# Mutating a minibinder against a Microbacterium DUF3168 protein

The target is a DUF3168 domain-containing protein from an unclassified Microbacterium.

Target sequence: MLRAHIDAAKALAAGHEYIDPGDVYEVFRDSGATAVAGNYLVLTVTIRGYAGERNTAPEDVAGDYSVEVKWRVVTVDAGGLVDLVDALRTQFVGQRLEVAGRACSPFTSDMDEARHDSNARLFYQDIYFETVSSRSA

Starting binder sequence: SRVYDVSSDEAVEQAFEEIMAEVSELDGPPSYERIAVYRRVADAASAFGNGQIAFPLNFLIEEWERMLREEEAAQ

Folding the sequences together gives this model.
Amino acid sequence: MLRAHIDAAKALAAGHEYIDPGDVYEVFRDSGATAVAGNYLVLTVTIRGYAGERNTAPEDVAGDYSVEVKWRVVTVDAGGLVDLVDALRTQFVGQRLEVAGRACSPFTSDMDEARHDSNARLFYQDIYFETVSSRSA
Amino acid sequence: SRVYDVSSDEAVEQAFEEIMAEVSELDGPPSYERIAVYRRVADAASAFGNGQIAFPLNFLIEEWERMLREEEAAQ
């Protein structure tokens, strides 16, 4: 369930020409942010059950889940940060995640302020996309 | 190893490589006990001014702790 949503989020982002799948890192598996020369993205997907879900179905059909797709965008300059954040918003805002057996609502977005880490000499911004993942009818 | 040498910038760089190799094999966040060990490396990186290590490691630690807390709250 979580893996399917992670893979779908990576596939959706990769639809944009600015987003190289080789620059996308998962928070668990690909923490290879070491020695990355240039821009990269770190993906965190969180799935939460809603309180009050029906218990009349098998365990995996508790109904709707809230899904947050968080990206940390990291760049060597501020212009690159704007470009990558815009690319992610283009791919996600108003779009639906493609997950087998799930019906996902169109994404909404929120983001933190863009920031500069002077010691790392990097620009970064966290951007959040939210959807509801429901069992397909 | 279970703990890492943090006595020099070179030692911190070696420790970071070992941490990344260790976590790349996980299917979920590391334990709180392992995170405490990783945090000592992140703090040492900060003390040496090594932002290329401190930045990603602090971010990952924050994400891992959030996930662990959420798992506990769901129980």
């Amino acid at each position: 369930m979580l893996r399917a949503h992670i893979d779908a989020a990576k596939a959706l982002a990769a639809g944009h020409e600015y987003i190289d799948p080789g620059d996308v890192y998962e928070v668990f598996r690909d923490s290879g942010a070491t020695a990355v020369a240039g821009n990269y993205l770190v993906l965190t997907v969180t799935i939460r059950g809603y309180a009050g879900e029906r218990n009349t179905a098998p365990e995996d059909v508790a109904g709707d889940y809230s899904v947050e797709v968080k990206w940390r965008v990291v760049t060597v300059d501020a212009g690159g940060l704007v470009d990558l954040v815009d690319a992610l918003r283009t791919q996600f805002v108003g779009q639906r995640l493609e997950v087998a057996g799930r019906a996902c609502s169109p994404f909404t977005s929120d983001m933190d302020e863009a920031r500069h880490d002077s010691n790392a000499r990097l620009f970064y911004q966290d951007i959040y996309f939210e959807t509801v993942s429901s069992r397909s009818a | 190893s279970r703990v890492y040498d943090v006595s020099s910038d070179e030692a911190v760089e070696q420790a970071f490589e070992e941490i990344m190799a260790e976590v790349s094999e996980l299917d979920g966040p590391p334990s709180y006990e392992r995170i405490a060990v990783y945090r000592r490396v992140a703090d040492a990186a900060s003390a040496f001014g090594n932002g290329q290590i401190a930045f990603p490691l602090n971010f990952l630690i924050e994400e891992w702790e959030r996930m662990l807390r959420e798992e506990e709250a769901a129980q």

All structures and binding outcomes here come from computed predictions of the interface, not from measurements.

## V23Q/L26Q

The reference, meaning the best design so far, is initially the starting binder. Its Val23 grazes target Phe28 and Ser31, and its Leu26 grazes target Phe28 and Arg29. Is V23Q/L26Q tolerated without loss of predicted affinity?

Result: No, predicted affinity falls sharply. The mutant cannot be placed reliably on the target. Two polar side chains may remove hydrophobic cover from target Phe28 or unsettle the binder's fold.

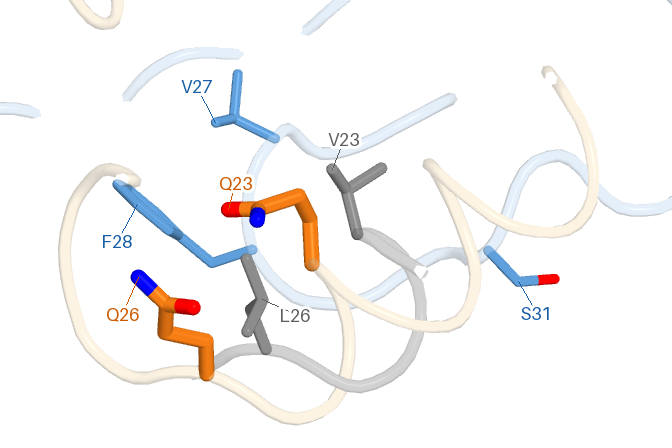
V23Q/L26Q near target Val27, Phe28 and Ser31, with old side chains gray, new ones orange and target residues blue. These views use one predicted model apiece and draw its polar contacts as dashes; the discussion ignores those that don't recur across predictions.

## P56F/L60T

In the binder's third helix, Pro56 brushes target Tyr40 and Leu60 rests against target Val27. How would P56F/L60T change the modelled interaction?

Result: It would weaken it. The mutant's position on the target is uncertain. Threonine is shorter and less suited to a helix than leucine, so it may cover Val27 poorly, but the two mutations cannot be judged separately.

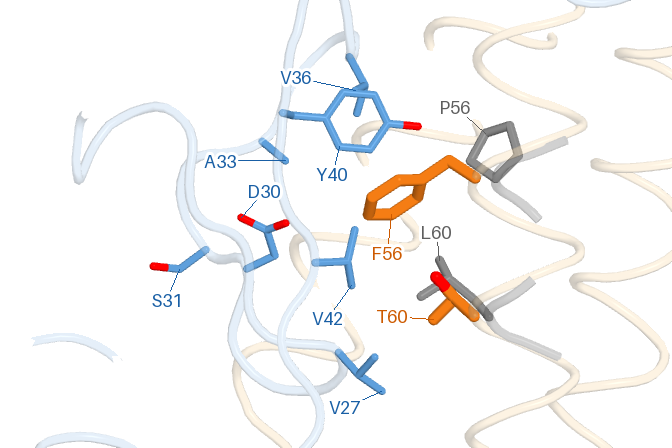
P56F/L60T with target Val27, Val36, Tyr40 and Val42.

## F59L/E63N

Binder Phe59 lies against target Val42 and Arg72. Binder Glu63 touches target Val27, hydrogen-bonds to Thr44 and forms a salt bridge with Lys70. If you tried F59L/E63N, what outcome would you anticipate?

Result: A steep decline in predicted binding. No dependable arrangement of the complex emerges. Leucine lacks the ring's broad face and neutral asparagine cannot form a salt bridge, so either loss could matter.

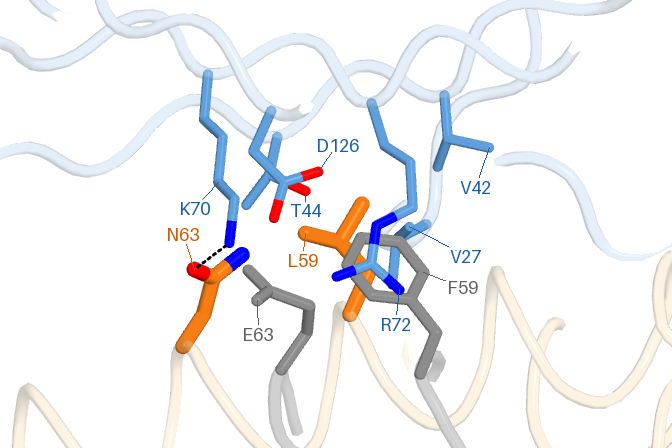
F59L/E63N with target Val42, Thr44, Lys70 and Arg72.

## F55Y/F59W

Binder Phe55 nestles among target Arg72, Val74, Asp117, Ala120, Leu122 and Tyr124. One helical turn along, Phe59 meets target Val42 and Arg72. Which is predicted to bind more strongly, F55Y/F59W or the reference?

Result: The reference, by a wide margin. The mutant has no well-defined placement. Both side chains stay aromatic but grow and gain a polar group, which these sites may not accommodate.

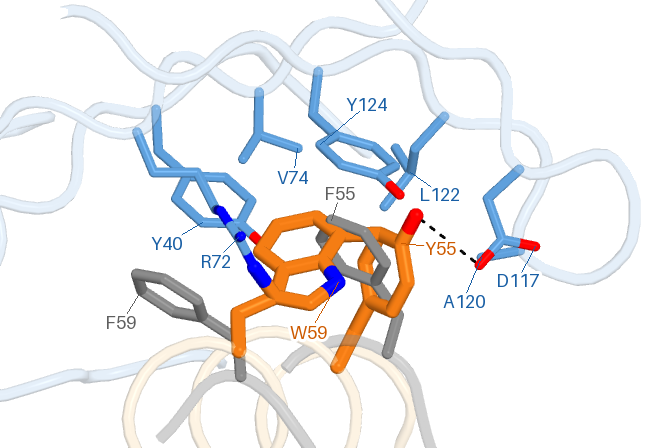
F55Y/F59W with target Arg72, Val74, Asp117, Leu122 and Tyr124.

## F55Y/L60M

This pair changes binder Phe55, beside target Leu122 and Tyr124, and binder Leu60, against target Val27. What would you expect F55Y/L60M to do to binding, if anything?

Result: Probably weaken it greatly, according to the prediction. How the mutant would sit is unresolved. Both mutants with Tyr55 fare badly, hinting that its hydroxyl fits poorly, although the more flexible Met60 could contribute.

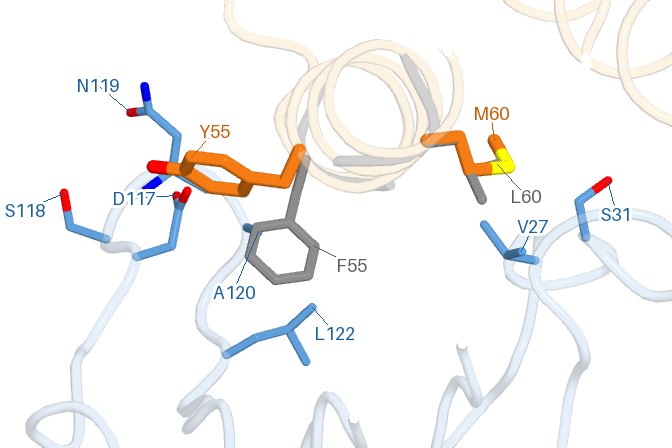
F55Y/L60M laid onto the earlier design's pose, with target Val27, Asp117, Ala120 and Leu122.

## G28W/F59L

Gly28, in a binder loop, lightly touches target Phe28, while binder Phe59 contacts target Val42 and Arg72. Does G28W/F59L preserve predicted affinity?

Result: No, the predicted loss is large. The model offers no trustworthy complex. The loop may need glycine's flexibility, and the recurrence of F59L suggests that losing the ring is costly.

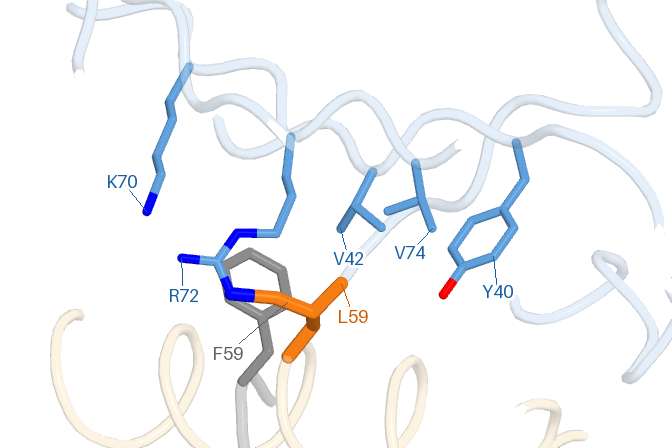
F59L with target Val42, Lys70 and Arg72.

## F55S/R66E

Binder Phe55 fills the site lined by target Val74, Leu122 and Tyr124. Binder Arg66 sits near target Lys70, another positive charge. How would F55S/R66E alter the computed interaction?

Result: It would weaken it severely. No binding mode is firmly predicted. Glutamate could in principle attract Lys70, but any such benefit is probably outweighed by small, polar serine leaving the Phe55 site empty.

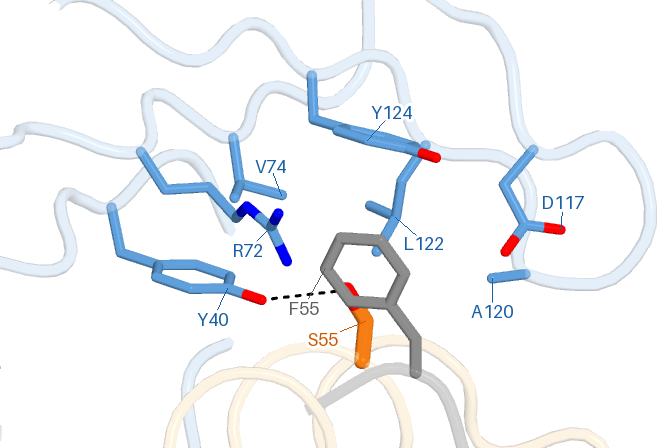
F55S with target Arg72, Val74, Leu122 and Tyr124.

## Q52R/P56F

Binder Gln52 hydrogen-bonds to the backbone of target Ala120, and binder Pro56 only skims target Tyr40. What would you anticipate from trying Q52R/P56F?

Result: A large improvement in predicted binding, and this mutant becomes the reference. Arg52 hydrogen-bonds to the backbone of target Val36 and Gly38 and lies along Ala37 and Leu122. Phe56 contacts target Tyr25, Val36, Tyr40 and Val42. Elsewhere, binder Phe16 gains contact with target Val36, and binder Arg66 is no longer close to target Lys70.

Arginine's reach and hydrogen-bond donors suit exposed backbone carbonyls, while phenylalanine covers a hydrophobic patch that proline hardly reached. Removing proline may also steady the helix. Neither mutation can take sole credit, but the earlier P56F/L60T setback now suggests that Thr60 was harmful or that Phe56 needs Arg52.

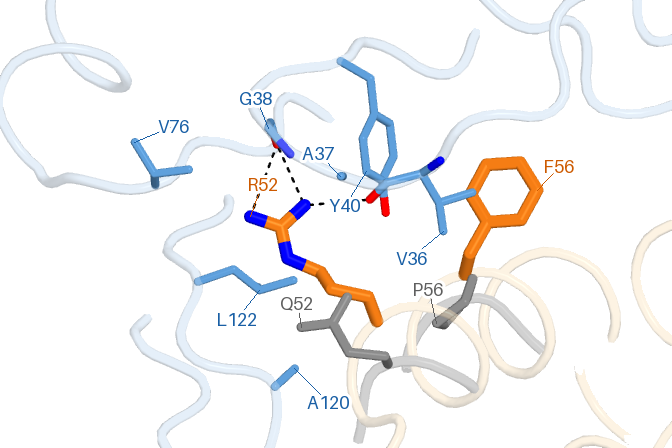
Q52R/P56F with target Val36, Ala37, Gly38, Tyr40 and Leu122.

## F55M/F59E

In the reference, now carrying Q52R/P56F, Phe55 still occupies its site by target Leu122 and Tyr124. Phe59 contacts target Val42, Lys70 and Arg72. Does F55M/F59E or the reference rank higher for predicted binding?

Result: The reference ranks far higher. The mutant finds no convincing position. Despite the positive charges nearby, glutamate probably cannot replace a ring that covers Val42 and the long lysine and arginine side chains. Methionine may also fill the Phe55 site less well.

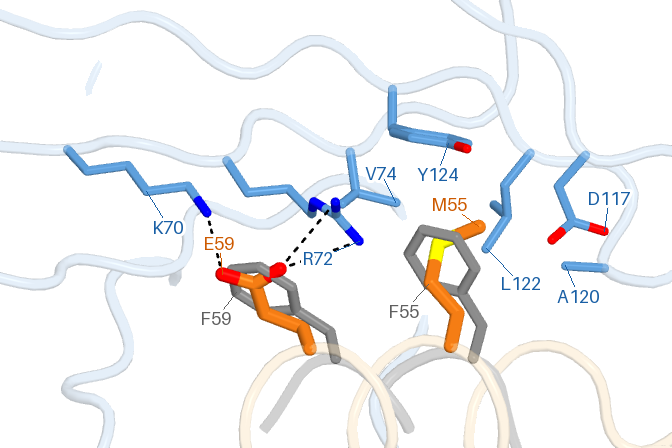
F55M/F59E with target Lys70, Arg72, Leu122 and Tyr124.

## L26Y/A74P

Binder Leu26 makes glancing contact with target Arg29. Ala74, at the end of the binder's third helix, has no persistent target contact. What effect on binding, if any, would you expect from L26Y/A74P?

Result: It is predicted to weaken. Tyr26 makes a backbone hydrogen bond to target Arg29, and Pro74 remains out of contact. These contacts do not explain the decline, though proline might fray the helix end.

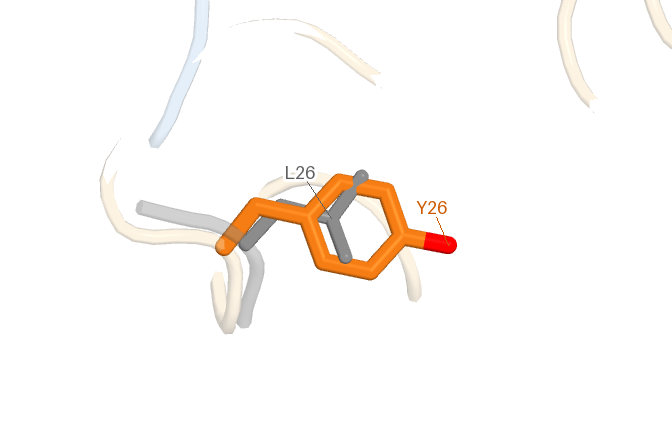
L26Y, with no target residue close enough to be drawn.

## R66P/E70Y

Binder Arg66 now hydrogen-bonds to target Thr46 and lies near the like-charged target Arg48, with which binder Glu70 forms a salt bridge. Can the binder take R66P/E70Y without losing predicted affinity?

Result: No, predicted affinity drops heavily. Neither new residue keeps a steady hold on the target, so the hydrogen bond and salt bridge are both gone. Proline may also distort the helix that carries most of the interface.

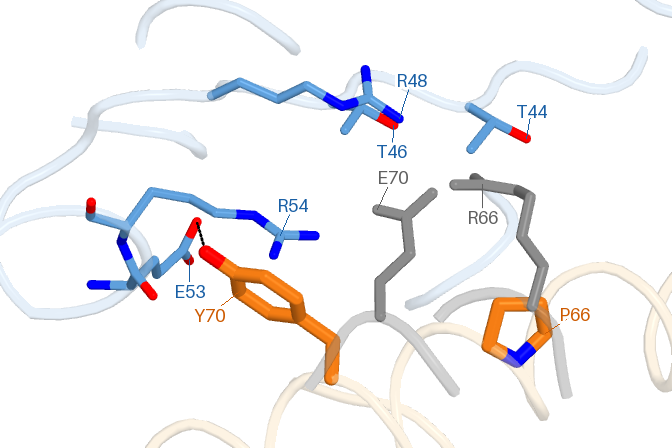
R66P/E70Y with target Thr44, Thr46 and Arg48.

## R52Q/F59L

Binder Arg52 bonds to the backbone of target Val36 and Gly38 and touches Ala37 and Leu122. Binder Phe59 covers target Val42, Lys70 and Arg72. How would R52Q/F59L affect the modelled interaction?

Result: It would become much weaker. The complex cannot be modelled with confidence. Shorter glutamine probably gives up arginine's backbone bonds, but every mutant containing F59L has fared badly, so this does not isolate the value of Arg52.

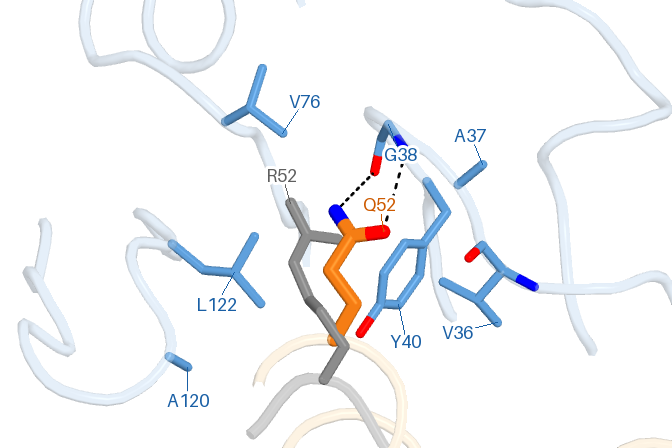
R52Q with target Val36, Ala37, Gly38 and Leu122.

## E13V/F48R

Glu13 is in the binder's first helix and Phe48 in its second, and neither touches the target consistently. If you introduced E13V/F48R, what would you anticipate?

Result: An improvement in predicted binding, making this mutant the reference. Neither new residue has a lasting target contact, though binder Phe56 gains target Ala33 and binder Phe55 loses target Val74. The contacts give no clear explanation. An indirect effect on how the binder's helices sit together is possible.

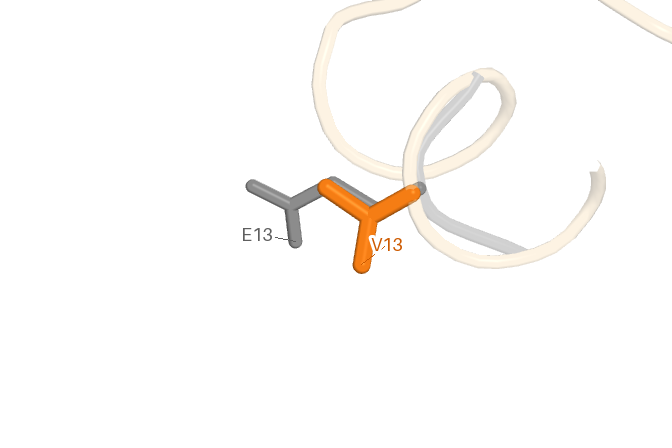
E13V, with no target residue near enough to be shown.

## V23M/E63N

The reference now carries E13V/Q52R/P56F and F48R. Its Val23 shares a backbone-to-backbone hydrogen bond with target Arg29, and its Glu63 engages target Val27, Thr44 and Lys70. Which looks stronger in the prediction, V23M/E63N or the reference?

Result: The reference is predicted to bind far more strongly. Met23 keeps the backbone bond and adds contact with target Phe28. Asn63 retains only Val27, and binder Phe56 loses target Ala33. Losing the Thr44 hydrogen bond and Lys70 salt bridge is the likeliest cause, consistent with the earlier F59L/E63N result.

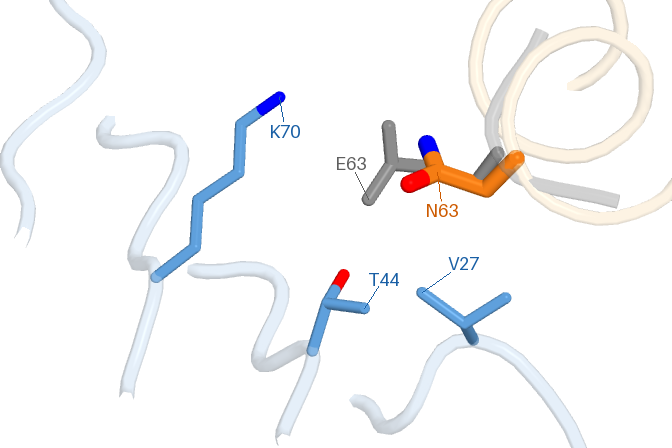
E63N with target Val27, Thr44 and Lys70.

## E17N/F56L

Binder Glu17 just brushes target Thr34, while binder Phe56 spans target Tyr25, Ala33, Val36, Tyr40 and Val42. What, if anything, should E17N/F56L do to the strength of binding?

Result: The prediction is a major weakening. Asn17 hydrogen-bonds to the backbone of target Ala33, but Leu56 reaches only Tyr40. Binder Phe16 loses target Val36, and Arg52 loses target Leu122. Binder Ser24, Pro29 and Phe55 pick up target Asp30, Phe28 and Val74, respectively, without making up the deficit. Leucine, like the original proline, seems too small to span this patch.

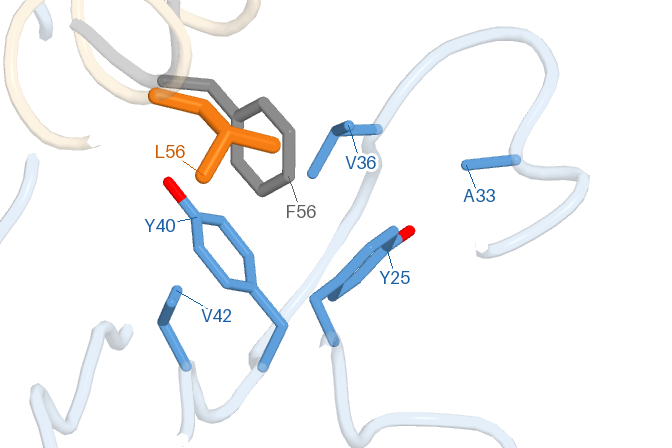
F56L with target Tyr25, Ala33, Val36, Tyr40 and Val42.

## L60S/R66Q

Binder Leu60 leans on target Val27, and binder Arg66 hydrogen-bonds to target Thr46 near target Arg48. Is L60S/R66Q tolerated with predicted affinity intact?

Result: No, much of the predicted affinity is lost. Ser60 hardly reaches Val27, Gln66 has no stable target contact, and binder Phe56 loses target Ala33. Binder Pro29 and Trp64 gain target Phe28, and Phe55 regains target Val74. Reduced hydrophobic cover and the missing Thr46 bond probably outweigh these gains and any relief of charge repulsion.

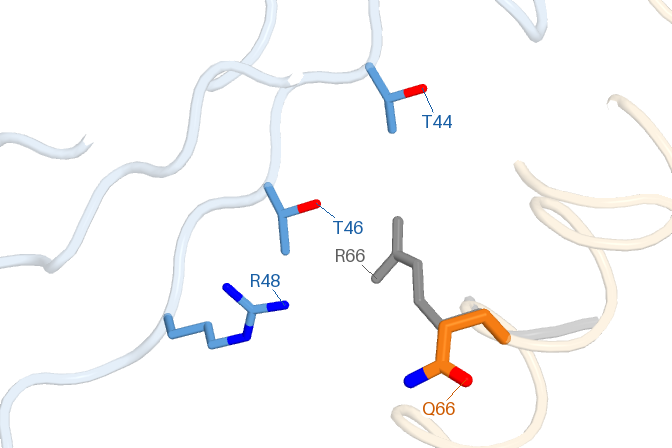
R66Q with target Thr44, Thr46 and Arg48.

## What this target wants from a binder

The best design overall is E13V/F48R/Q52R/P56F. It has a confidently modelled interface and is predicted to bind far better than the starting binder.

Final sequence: SRVYDVSSDEAVVQAFEEIMAEVSELDGPPSYERIAVYRRVADAASARGNGRIAFFLNFLIEEWERMLREEEAAQ

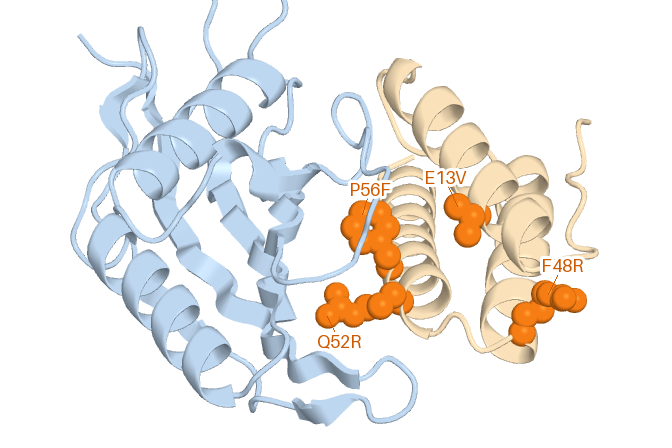
The final complex, with the target pale blue, the binder pale orange and side chains that differ from the start as orange spheres.

The predictions favor an interface carried by the binder's third helix, with phenylalanines at 55, 56 and 59. Phe55 fits beside target Leu122 and Tyr124, Phe56 spreads over Tyr25, Val36 and Tyr40, and Phe59 covers Val42, Lys70 and Arg72. Leucine at binder position 60 supplies hydrophobic contact with target Val27.

Around this core, they favor long, charged binder side chains: Arg52 for the backbone of target Val36, Gly38 and Ala120, Glu63 for Thr44 and Lys70, Arg66 for Thr46, and Glu70 for target Arg48. Binder Phe16, Met20, Val23, Trp64 and Met67 hold the target loop running from Val27 to Val36. The binder's Val13 and Arg48 are favored as a pair, for unclear reasons.

The predictions argue against shrinking the three phenylalanines, enlarging Phe55 or Phe59, replacing Leu60, shortening Glu63 or putting proline into the third helix. Because every mutant changes two residues, these preferences are inferences, firmest where different pairings agree.